Target: Ferrous iron transporter FeoA-like domain-containing protein from Pleurocapsales.

Target sequence: MLVQTNIKELSMGSVATVVGFDKVYGGYIGKLLAKGLTPGTTFTVLNLTLPGSEIAIMLPEKIVKLSKPEVDALCIEEIKEEEV

Starting antibody Fv, with heavy (H:) and light (L:) chains each numbered sequentially: VH: DVQLQESGPSLVKPSQTLSLTCSVTGDSIINSMWSWIRKFPGNRLEYMGYVYDEFVIFYNPSLKSRISITRDTSKNQYYLDLNSVTTEDTATYYCANIFKGYWGQGTLVTVSA VL: DIVLTQSPATLSVTPGNSVSLSCRASQSVLKYLHWYQQKSHESPRLLIKYADTLESGIPSRFSGSGSGTDFTLSINSVETEDFGMYFCQQILYLPFTFGGGTKLEIK

Here is the predicted structure of the unmutated complex.
Amino acid sequence: MLVQTNIKELSMGSVATVVGFDKVYGGYIGKLLAKGLTPGTTFTVLNLTLPGSEIAIMLPEKIVKLSKPEVDALCIEEIKEEEV
Amino acid sequence: DVQLQESGPSLVKPSQTLSLTCSVTGDSIINSMWSWIRKFPGNRLEYMGYVYDEFVIFYNPSLKSRISITRDTSKNQYYLDLNSVTTEDTATYYCANIFKGYWGQGTLVTVSA
Amino acid sequence: DIVLTQSPATLSVTPGNSVSLSCRASQSVLKYLHWYQQKSHESPRLLIKYADTLESGIPSRFSGSGSGTDFTLSINSVETEDFGMYFCQQILYLPFTFGGGTKLEIK
């Protein structure tokens, strides 16, 4: 089983890609899709410490806020930079 | 049509705070990212930061907590404060929405004794 | 910070000829790159968003291409109104850095 990175473990400014959804939180998948979080979507972490345990992320043309269960429903892969 | 207009002093003394206002007309500042960008003599552009709301804000680390960006939704304005300026802060300052491609006309601020 | 290197620094061209301007990123920014034009004493004007999408109201002689680290702005049949500075900006990694610019001037 691959250990998937949780958004909460990232840093502000980290870039990641949606790779799928966790069925344990399946009731939130529709909300995530409506916000534009489809598999293959790249996003940037803007704020990890919003009131109400929300997280703010940047998509190509919009900023969205994610609730804690929406965050827990996302399976993501961090895009790691390799320094030159 | 959407217009962004910078306003504030054109001359600031070293060690003072540079304070600018961006007035936005033709669109609401709510639910969008609003940036400050400056252009130094010699055509180098620097992204200073943005405000989205009171909690979702970014400041370029190069500015080392000297920067504050705030907004007033009732006036449809957002603001730049840059503390403890030096002559190296002399630049043309732009307000901008880089997602929508809106830029103000820019305002030259000179830091001089 | 992502460094964007624009080349050439200055490009001299006779109106009617076509040109290409280069922007290279120090690491991949995918397609998250904008191109701007800035004429003397004016604000930047967005030309191309997300590497290859022409902004509304921009003449079709402008086009963009590339992804990852290598990006190109092309201008077919340069007109006298096109002379000025051109900047690229990456919008993937904060801070959203700019290139050093290319000056397009009359030959």

All structures and binding effects described here are computed predictions rather than measurements.

## Design 1

In the starting design, the first reference, H:Asp53 forms a salt bridge with target Lys65, H:Phe55 contacts target Asn47, Leu50 and Pro51, and L:Gln27 hydrogen-bonds to target Glu81. What do H:D53E, H:F55M and L:Q27A do together?

Prediction: The design ranks about level with the reference, which is kept. H:Glu53 and H:Met55 preserve the old contacts, while L:Ala27 touches Glu81 without the hydrogen bond, suggesting that this bond is dispensable.

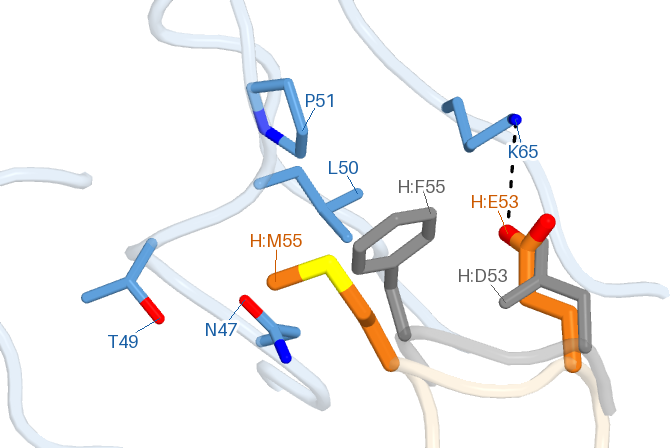
H:F55M and H:D53E, with old side chains gray, new ones orange, and target Asn47, Thr49, Leu50, Pro51 and Lys65 blue. Throughout, dashed lines are the polar contacts of just the one model drawn; some don't hold up in repeat predictions, and the text doesn't count them.

## Design 2

L:Phe96 rests against target Met58. How does L:F96L fare?

Prediction: The mutation is predicted to be tolerated, and the reference stays. The smaller leucine has no persistent target contact, so the ring probably contributes little.

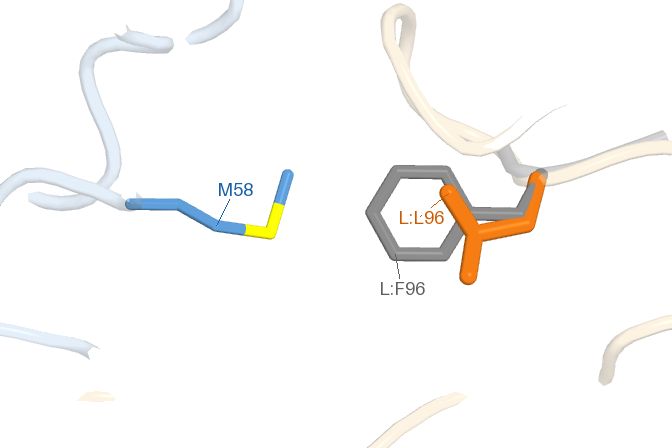
L:F96L beside target Met58.

## Design 3

H:Tyr50 touches target Leu46, H:Tyr52 touches target Ile63, and H:Phe55 meets target Asn47, Leu50 and Pro51. What follows from H:Y50L, H:Y52L and H:F55Y?

Prediction: The set is predicted to weaken binding greatly. No reliable bound structure emerges. Losing two neighboring rings may remove important packing surface, but no single mutation can be blamed.

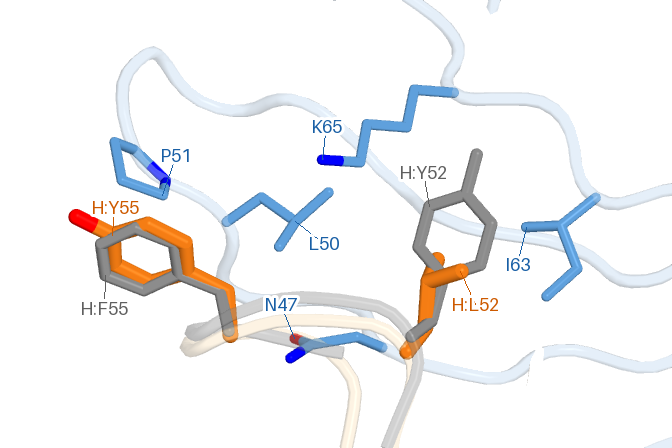
H:F55Y and H:Y52L with target Asn47, Leu50, Pro51, Ile63 and Lys65.

## Design 4

L:Leu92 lies against target Val15, and its backbone hydrogen-bonds to target Thr44. What is the effect of L:L92N?

Prediction: This mutation is predicted to be severely damaging, and the antibody cannot be placed with confidence. Asparagine is similar in size but polar, so the site probably needs a nonpolar partner for Val15.

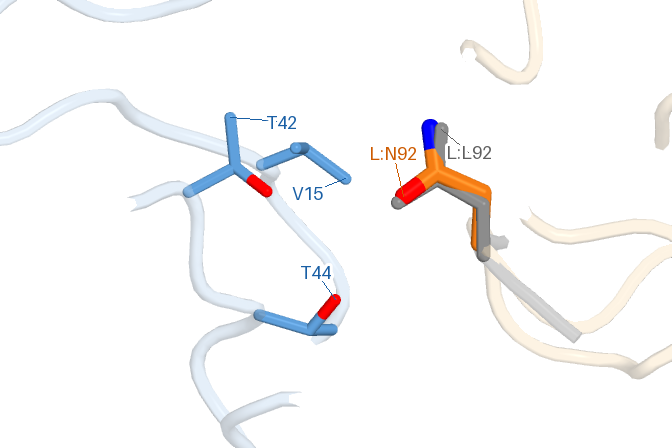
L:L92N near target Val15, Thr42 and Thr44.

## Design 5

L:Tyr32 contacts target Pro60. What happens when L:Y32F removes its hydroxyl?

Prediction: The rank hardly moves, and the reference stands. Phenylalanine keeps Pro60 and also reaches target Thr42, so the hydroxyl appears unnecessary.

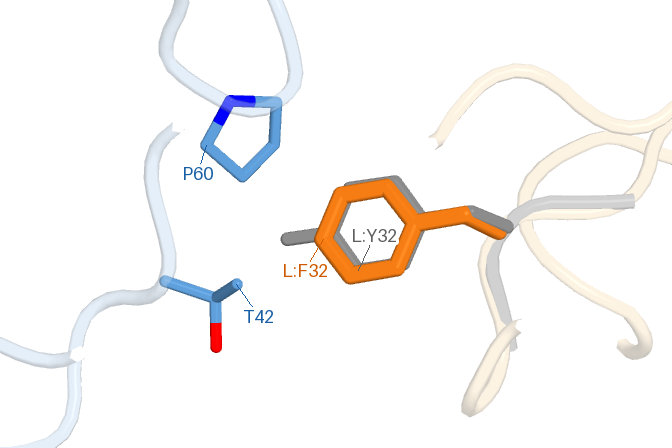
L:Y32F with target Thr42 and Pro60.

## Design 6

H:Tyr52 touches target Ile63, and L:Leu30 touches target Thr42. L:Tyr50 lies against target Pro60 and Glu61, hydrogen-bonding to the Pro60 backbone. How do H:Y52W, L:L30Y and L:Y50F fare together?

Prediction: The design ranks far lower and yields no trustworthy complex. The two enlarged side chains may crowd the interface, although the three effects cannot be separated.

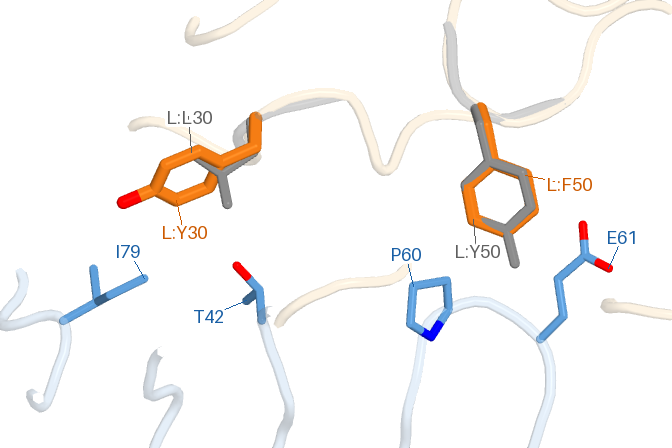
L:Y50F and L:L30Y, laid onto the reference pose, with target Thr42, Pro60, Glu61 and Ile79.

## Design 7

L:Tyr50, in CDR-L2, has a backbone partner for its hydrogen bond in target Pro60 and also touches target Glu61. What does L:Y50L do?

Prediction: It is predicted to strengthen binding, and this design becomes the reference. Leucine loses the hydrogen bond but still touches both residues, and neighboring L:Lys49 gains a salt bridge to Glu61. The smaller side chain may give that charge pair room to form.

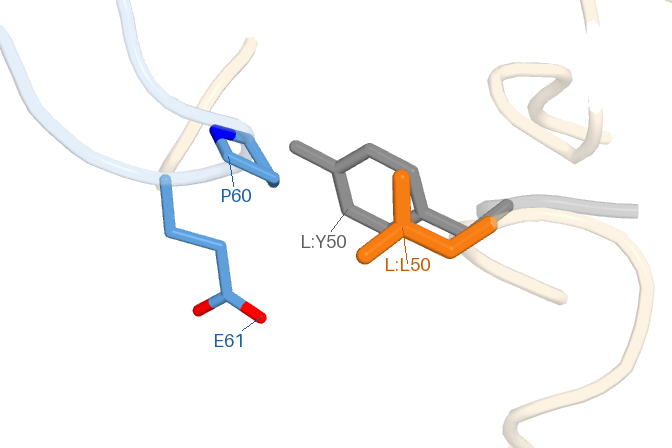
L:Y50L beside target Pro60 and Glu61.

## Design 8

H:Met33 contacts target Ile63, L:Leu92 contacts target Val15 and Thr44, and L:Phe96 contacts target Met58. What comes of H:M33F, L:L92N and L:F96Y?

Prediction: The combination is predicted to impair binding sharply, leaving the bound arrangement uncertain. L:L92N has a similar effect alone and could suffice here, so little is learned about the other two mutations.

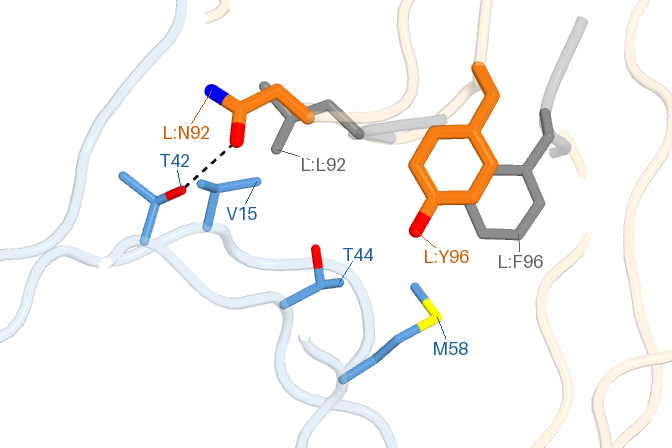
L:L92N and L:F96Y with target Val15, Thr42, Thr44 and Met58.

## Design 9

H:Tyr52, in CDR-H2, sits against target Ile63. How does H:Y52F compare with the reference?

Prediction: It ranks about the same and is not carried forward. Phenylalanine keeps the Ile63 contact, which probably depends on the ring rather than the hydroxyl.

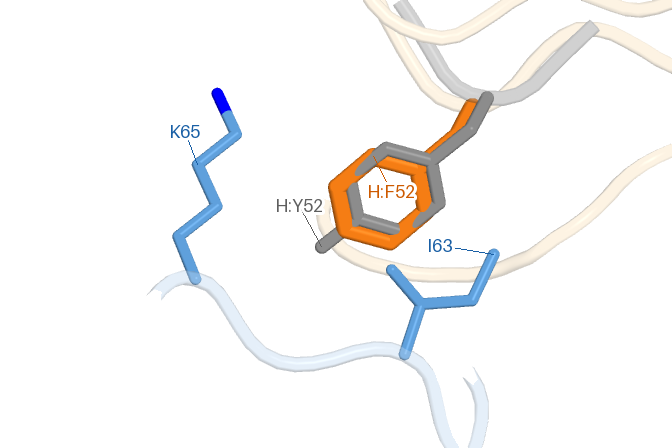
H:Y52F near target Ile63 and Lys65.

## Design 10

H:Phe99 touches target Met58, Glu61 and Lys62, L:Leu50 touches target Pro60 and Glu61, and L:Tyr93 touches target Val15. What do H:F99L, L:L50W and L:Y93E do?

Prediction: Together they are predicted to be highly damaging, and no dependable pose is found. Reduced packing in CDR-H3, added bulk in CDR-L2 and a charge beside nonpolar Val15 are all possible causes.

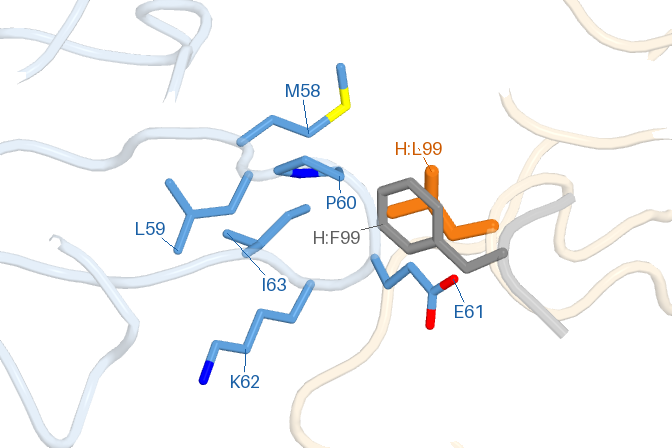
H:F99L with the target stretch from Met58 to Ile63.

## Design 11

In the current reference, L:Tyr32 of CDR-L1 contacts both target Thr42 and Pro60. What is the effect of L:Y32H?

Prediction: The mutation is predicted to improve binding and joins L:Y50L in the reference. Histidine retains only the Thr42 contact. A smaller polar ring may suit the space beside threonine, but the contacts alone do not explain the gain.

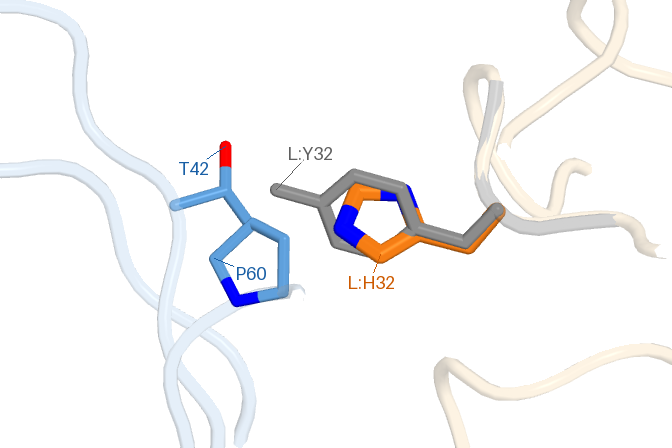
L:Y32H with target Thr42 and Pro60.

## Design 12

H:Tyr50 now only grazes target Leu46 and Ile63. How does H:Y50R fare?

Prediction: It ranks far below the reference. Arginine does pack against Leu46, but holding a charge beside nonpolar side chains probably costs more than the contact returns.

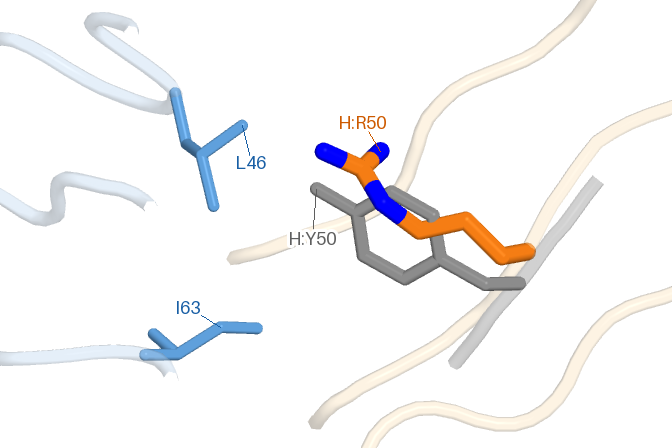
H:Y50R near target Leu46 and Ile63.

## Design 13

H:Tyr52 still touches target Ile63. What does H:Y52F do now that L:His32 is present?

Prediction: It is again predicted to be tolerated, with no change of reference. The Ile63 contact persists, supporting the view that either ring serves.

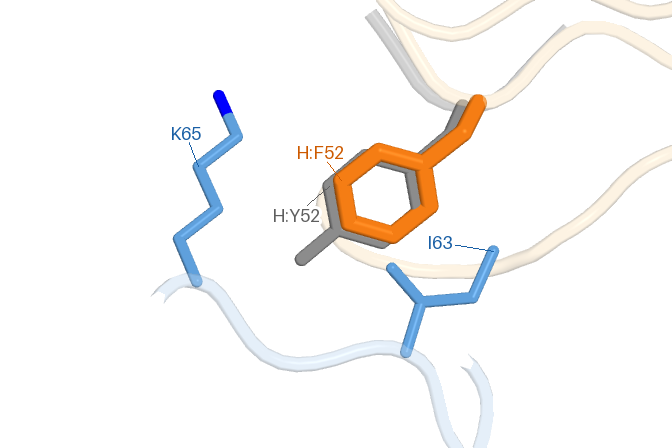
H:Y52F beside target Ile63 and Lys65.

## Design 14

H:Asn31, in CDR-H1, has no lasting target contact, while H:Tyr52 touches target Ile63 and L:Phe96 touches target Met58. What results from H:N31D, H:Y52F and L:F96L?

Prediction: The set is predicted to be advantageous, and all three mutations enter the reference. H:Phe52 keeps Ile63, which H:Tyr50 now also packs against, while neither H:Asp31 nor L:Leu96 steadily touches the target. H:Y52F and L:F96L are each neutral alone in earlier references, so the gain may reflect the new charge or a combined shift in packing. H:N31D is not tested separately.

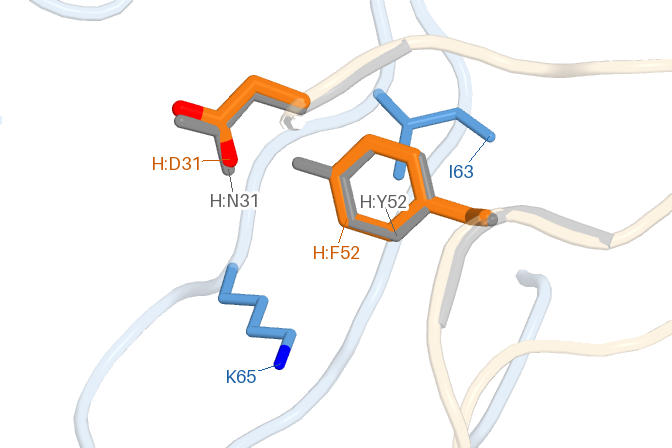
H:Y52F and H:N31D with target Ile63 and Lys65.

## Design 15

L:Glu55, in CDR-L2, makes no consistent contact with the target. What does L:E55V change?

Prediction: Predicted binding is essentially unchanged, and the reference is retained. Valine makes no steady contact either, which probably explains why the lost charge matters little.

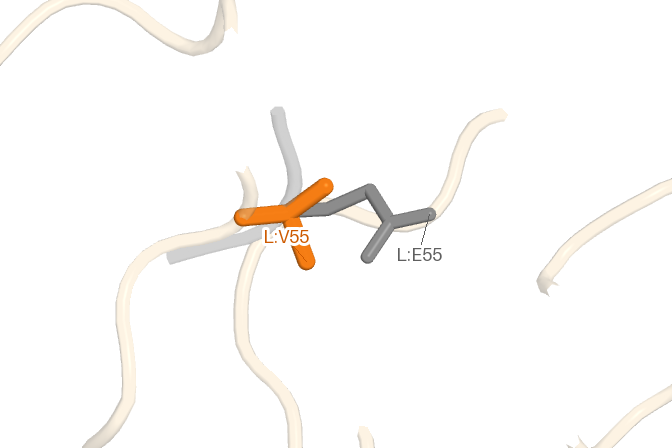
L:E55V, with no target residue close enough to draw.

## Design 16

H:Phe55 contacts target Asn47, Leu50 and Pro51. H:Phe99 spans target Met58 and Pro60 through Ile63, and L:Ile91 brushes target Met58 and Pro60. How do H:F55Y, H:F99W and L:I91L fare?

Prediction: The design ranks lower. H:Tyr55 and L:Leu91 reproduce the old contacts, whereas H:Trp99 loses Pro60. The larger ring may fit less well, though the other mutations could share responsibility.

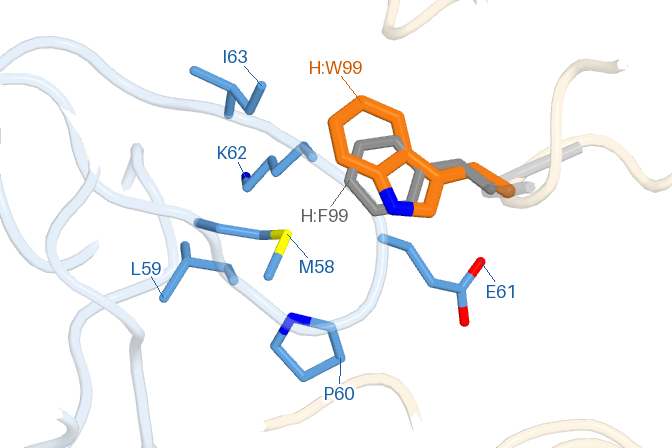
H:F99W with target residues Met58 through Ile63.

## Design 17

H:Phe52 rests on target Ile63. What is the effect of H:F52R?

Prediction: It is predicted to weaken binding substantially. Arginine still touches Ile63 but brings positive charge close to target Lys65, and H:Val56 loses its contact with target Leu46. Repulsion and disturbed packing are the likely causes.

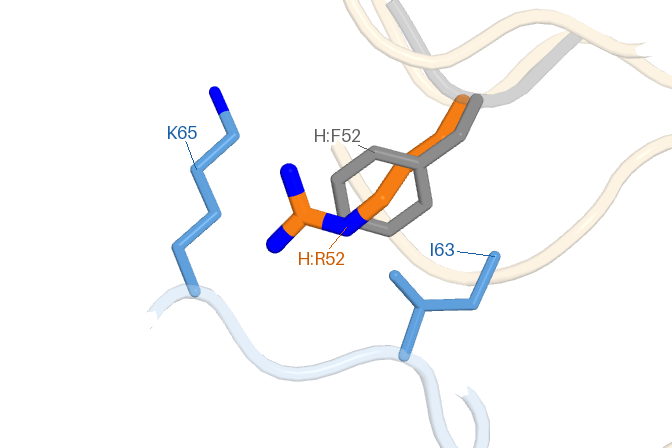
H:F52R near target Ile63 and Lys65.

## Design 18

H:Asp53 forms a salt bridge with target Lys65. What follows from H:D53R?

Prediction: The mutation is predicted to impair binding severely. Arginine lies against Lys65, replacing the salt bridge with a pair of like charges. Nearby packing also shifts: H:Tyr50 trades target Ile63 for Leu46, and H:Phe55 loses target Leu50. Since glutamate is tolerated within Design 1, negative charge is probably what this position needs.

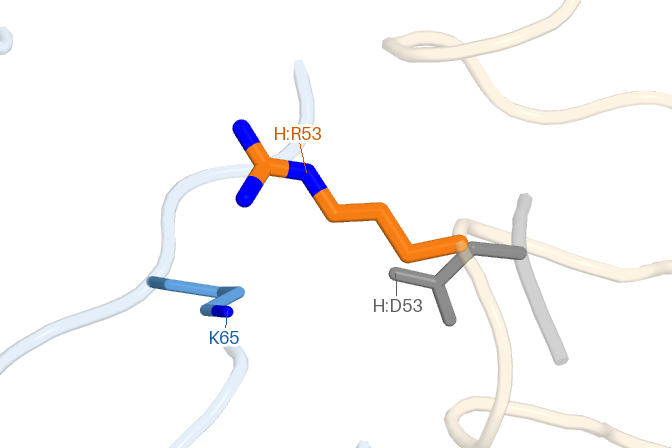
H:D53R beside target Lys65.

## The overall best design

Design 14 is the best overall and ranks far higher than the start. It carries H:N31D, H:Y52F, L:Y32H, L:Y50L and L:F96L, and its interface is predicted with confidence.

Final sequence: VH: DVQLQESGPSLVKPSQTLSLTCSVTGDSIIDSMWSWIRKFPGNRLEYMGYVFDEFVIFYNPSLKSRISITRDTSKNQYYLDLNSVTTEDTATYYCANIFKGYWGQGTLVTVSA VL: DIVLTQSPATLSVTPGNSVSLSCRASQSVLKHLHWYQQKSHESPRLLIKLADTLESGIPSRFSGSGSGTDFTLSINSVETEDFGMYFCQQILYLPLTFGGGTKLEIK

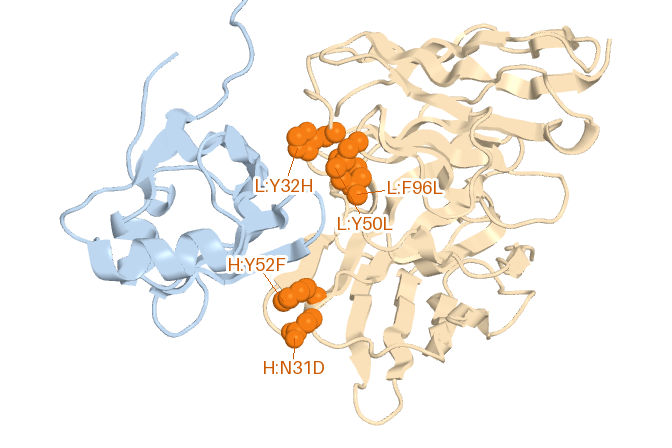
The final complex, with the target pale blue, the binder pale orange, and side chains that differ from the start as orange spheres.

## What this target wants from a binder

The predictions favor nonpolar packing supported by complementary charges. On the heavy chain, H:Met33, H:Tyr50 and a phenylalanine or tyrosine at H:52 gather around target Ile63, while an acidic residue at H:53 pairs with target Lys65. H:Phe55 and H:Val56 cover the patch around target Leu46, Leu50 and Pro51. H:Phe99 spans target Met58 and Pro60 through Ile63, and keeping it looks prudent, although its replacements are tested only in combinations.

On the light chain, the predictions favor nonpolar L:Leu92 against target Val15, which L:Tyr93 also covers. They prefer histidine to tyrosine at L:32, beside target Thr42, and leucine to tyrosine at L:50, where the change accompanies a salt bridge from L:Lys49 to target Glu61. Positions L:55 and L:96 allow some latitude.

The clearest things to avoid are positive charge at H:52 or H:53 near target Lys65, arginine at H:50 beside the nonpolar patch, and a polar replacement such as asparagine at L:92.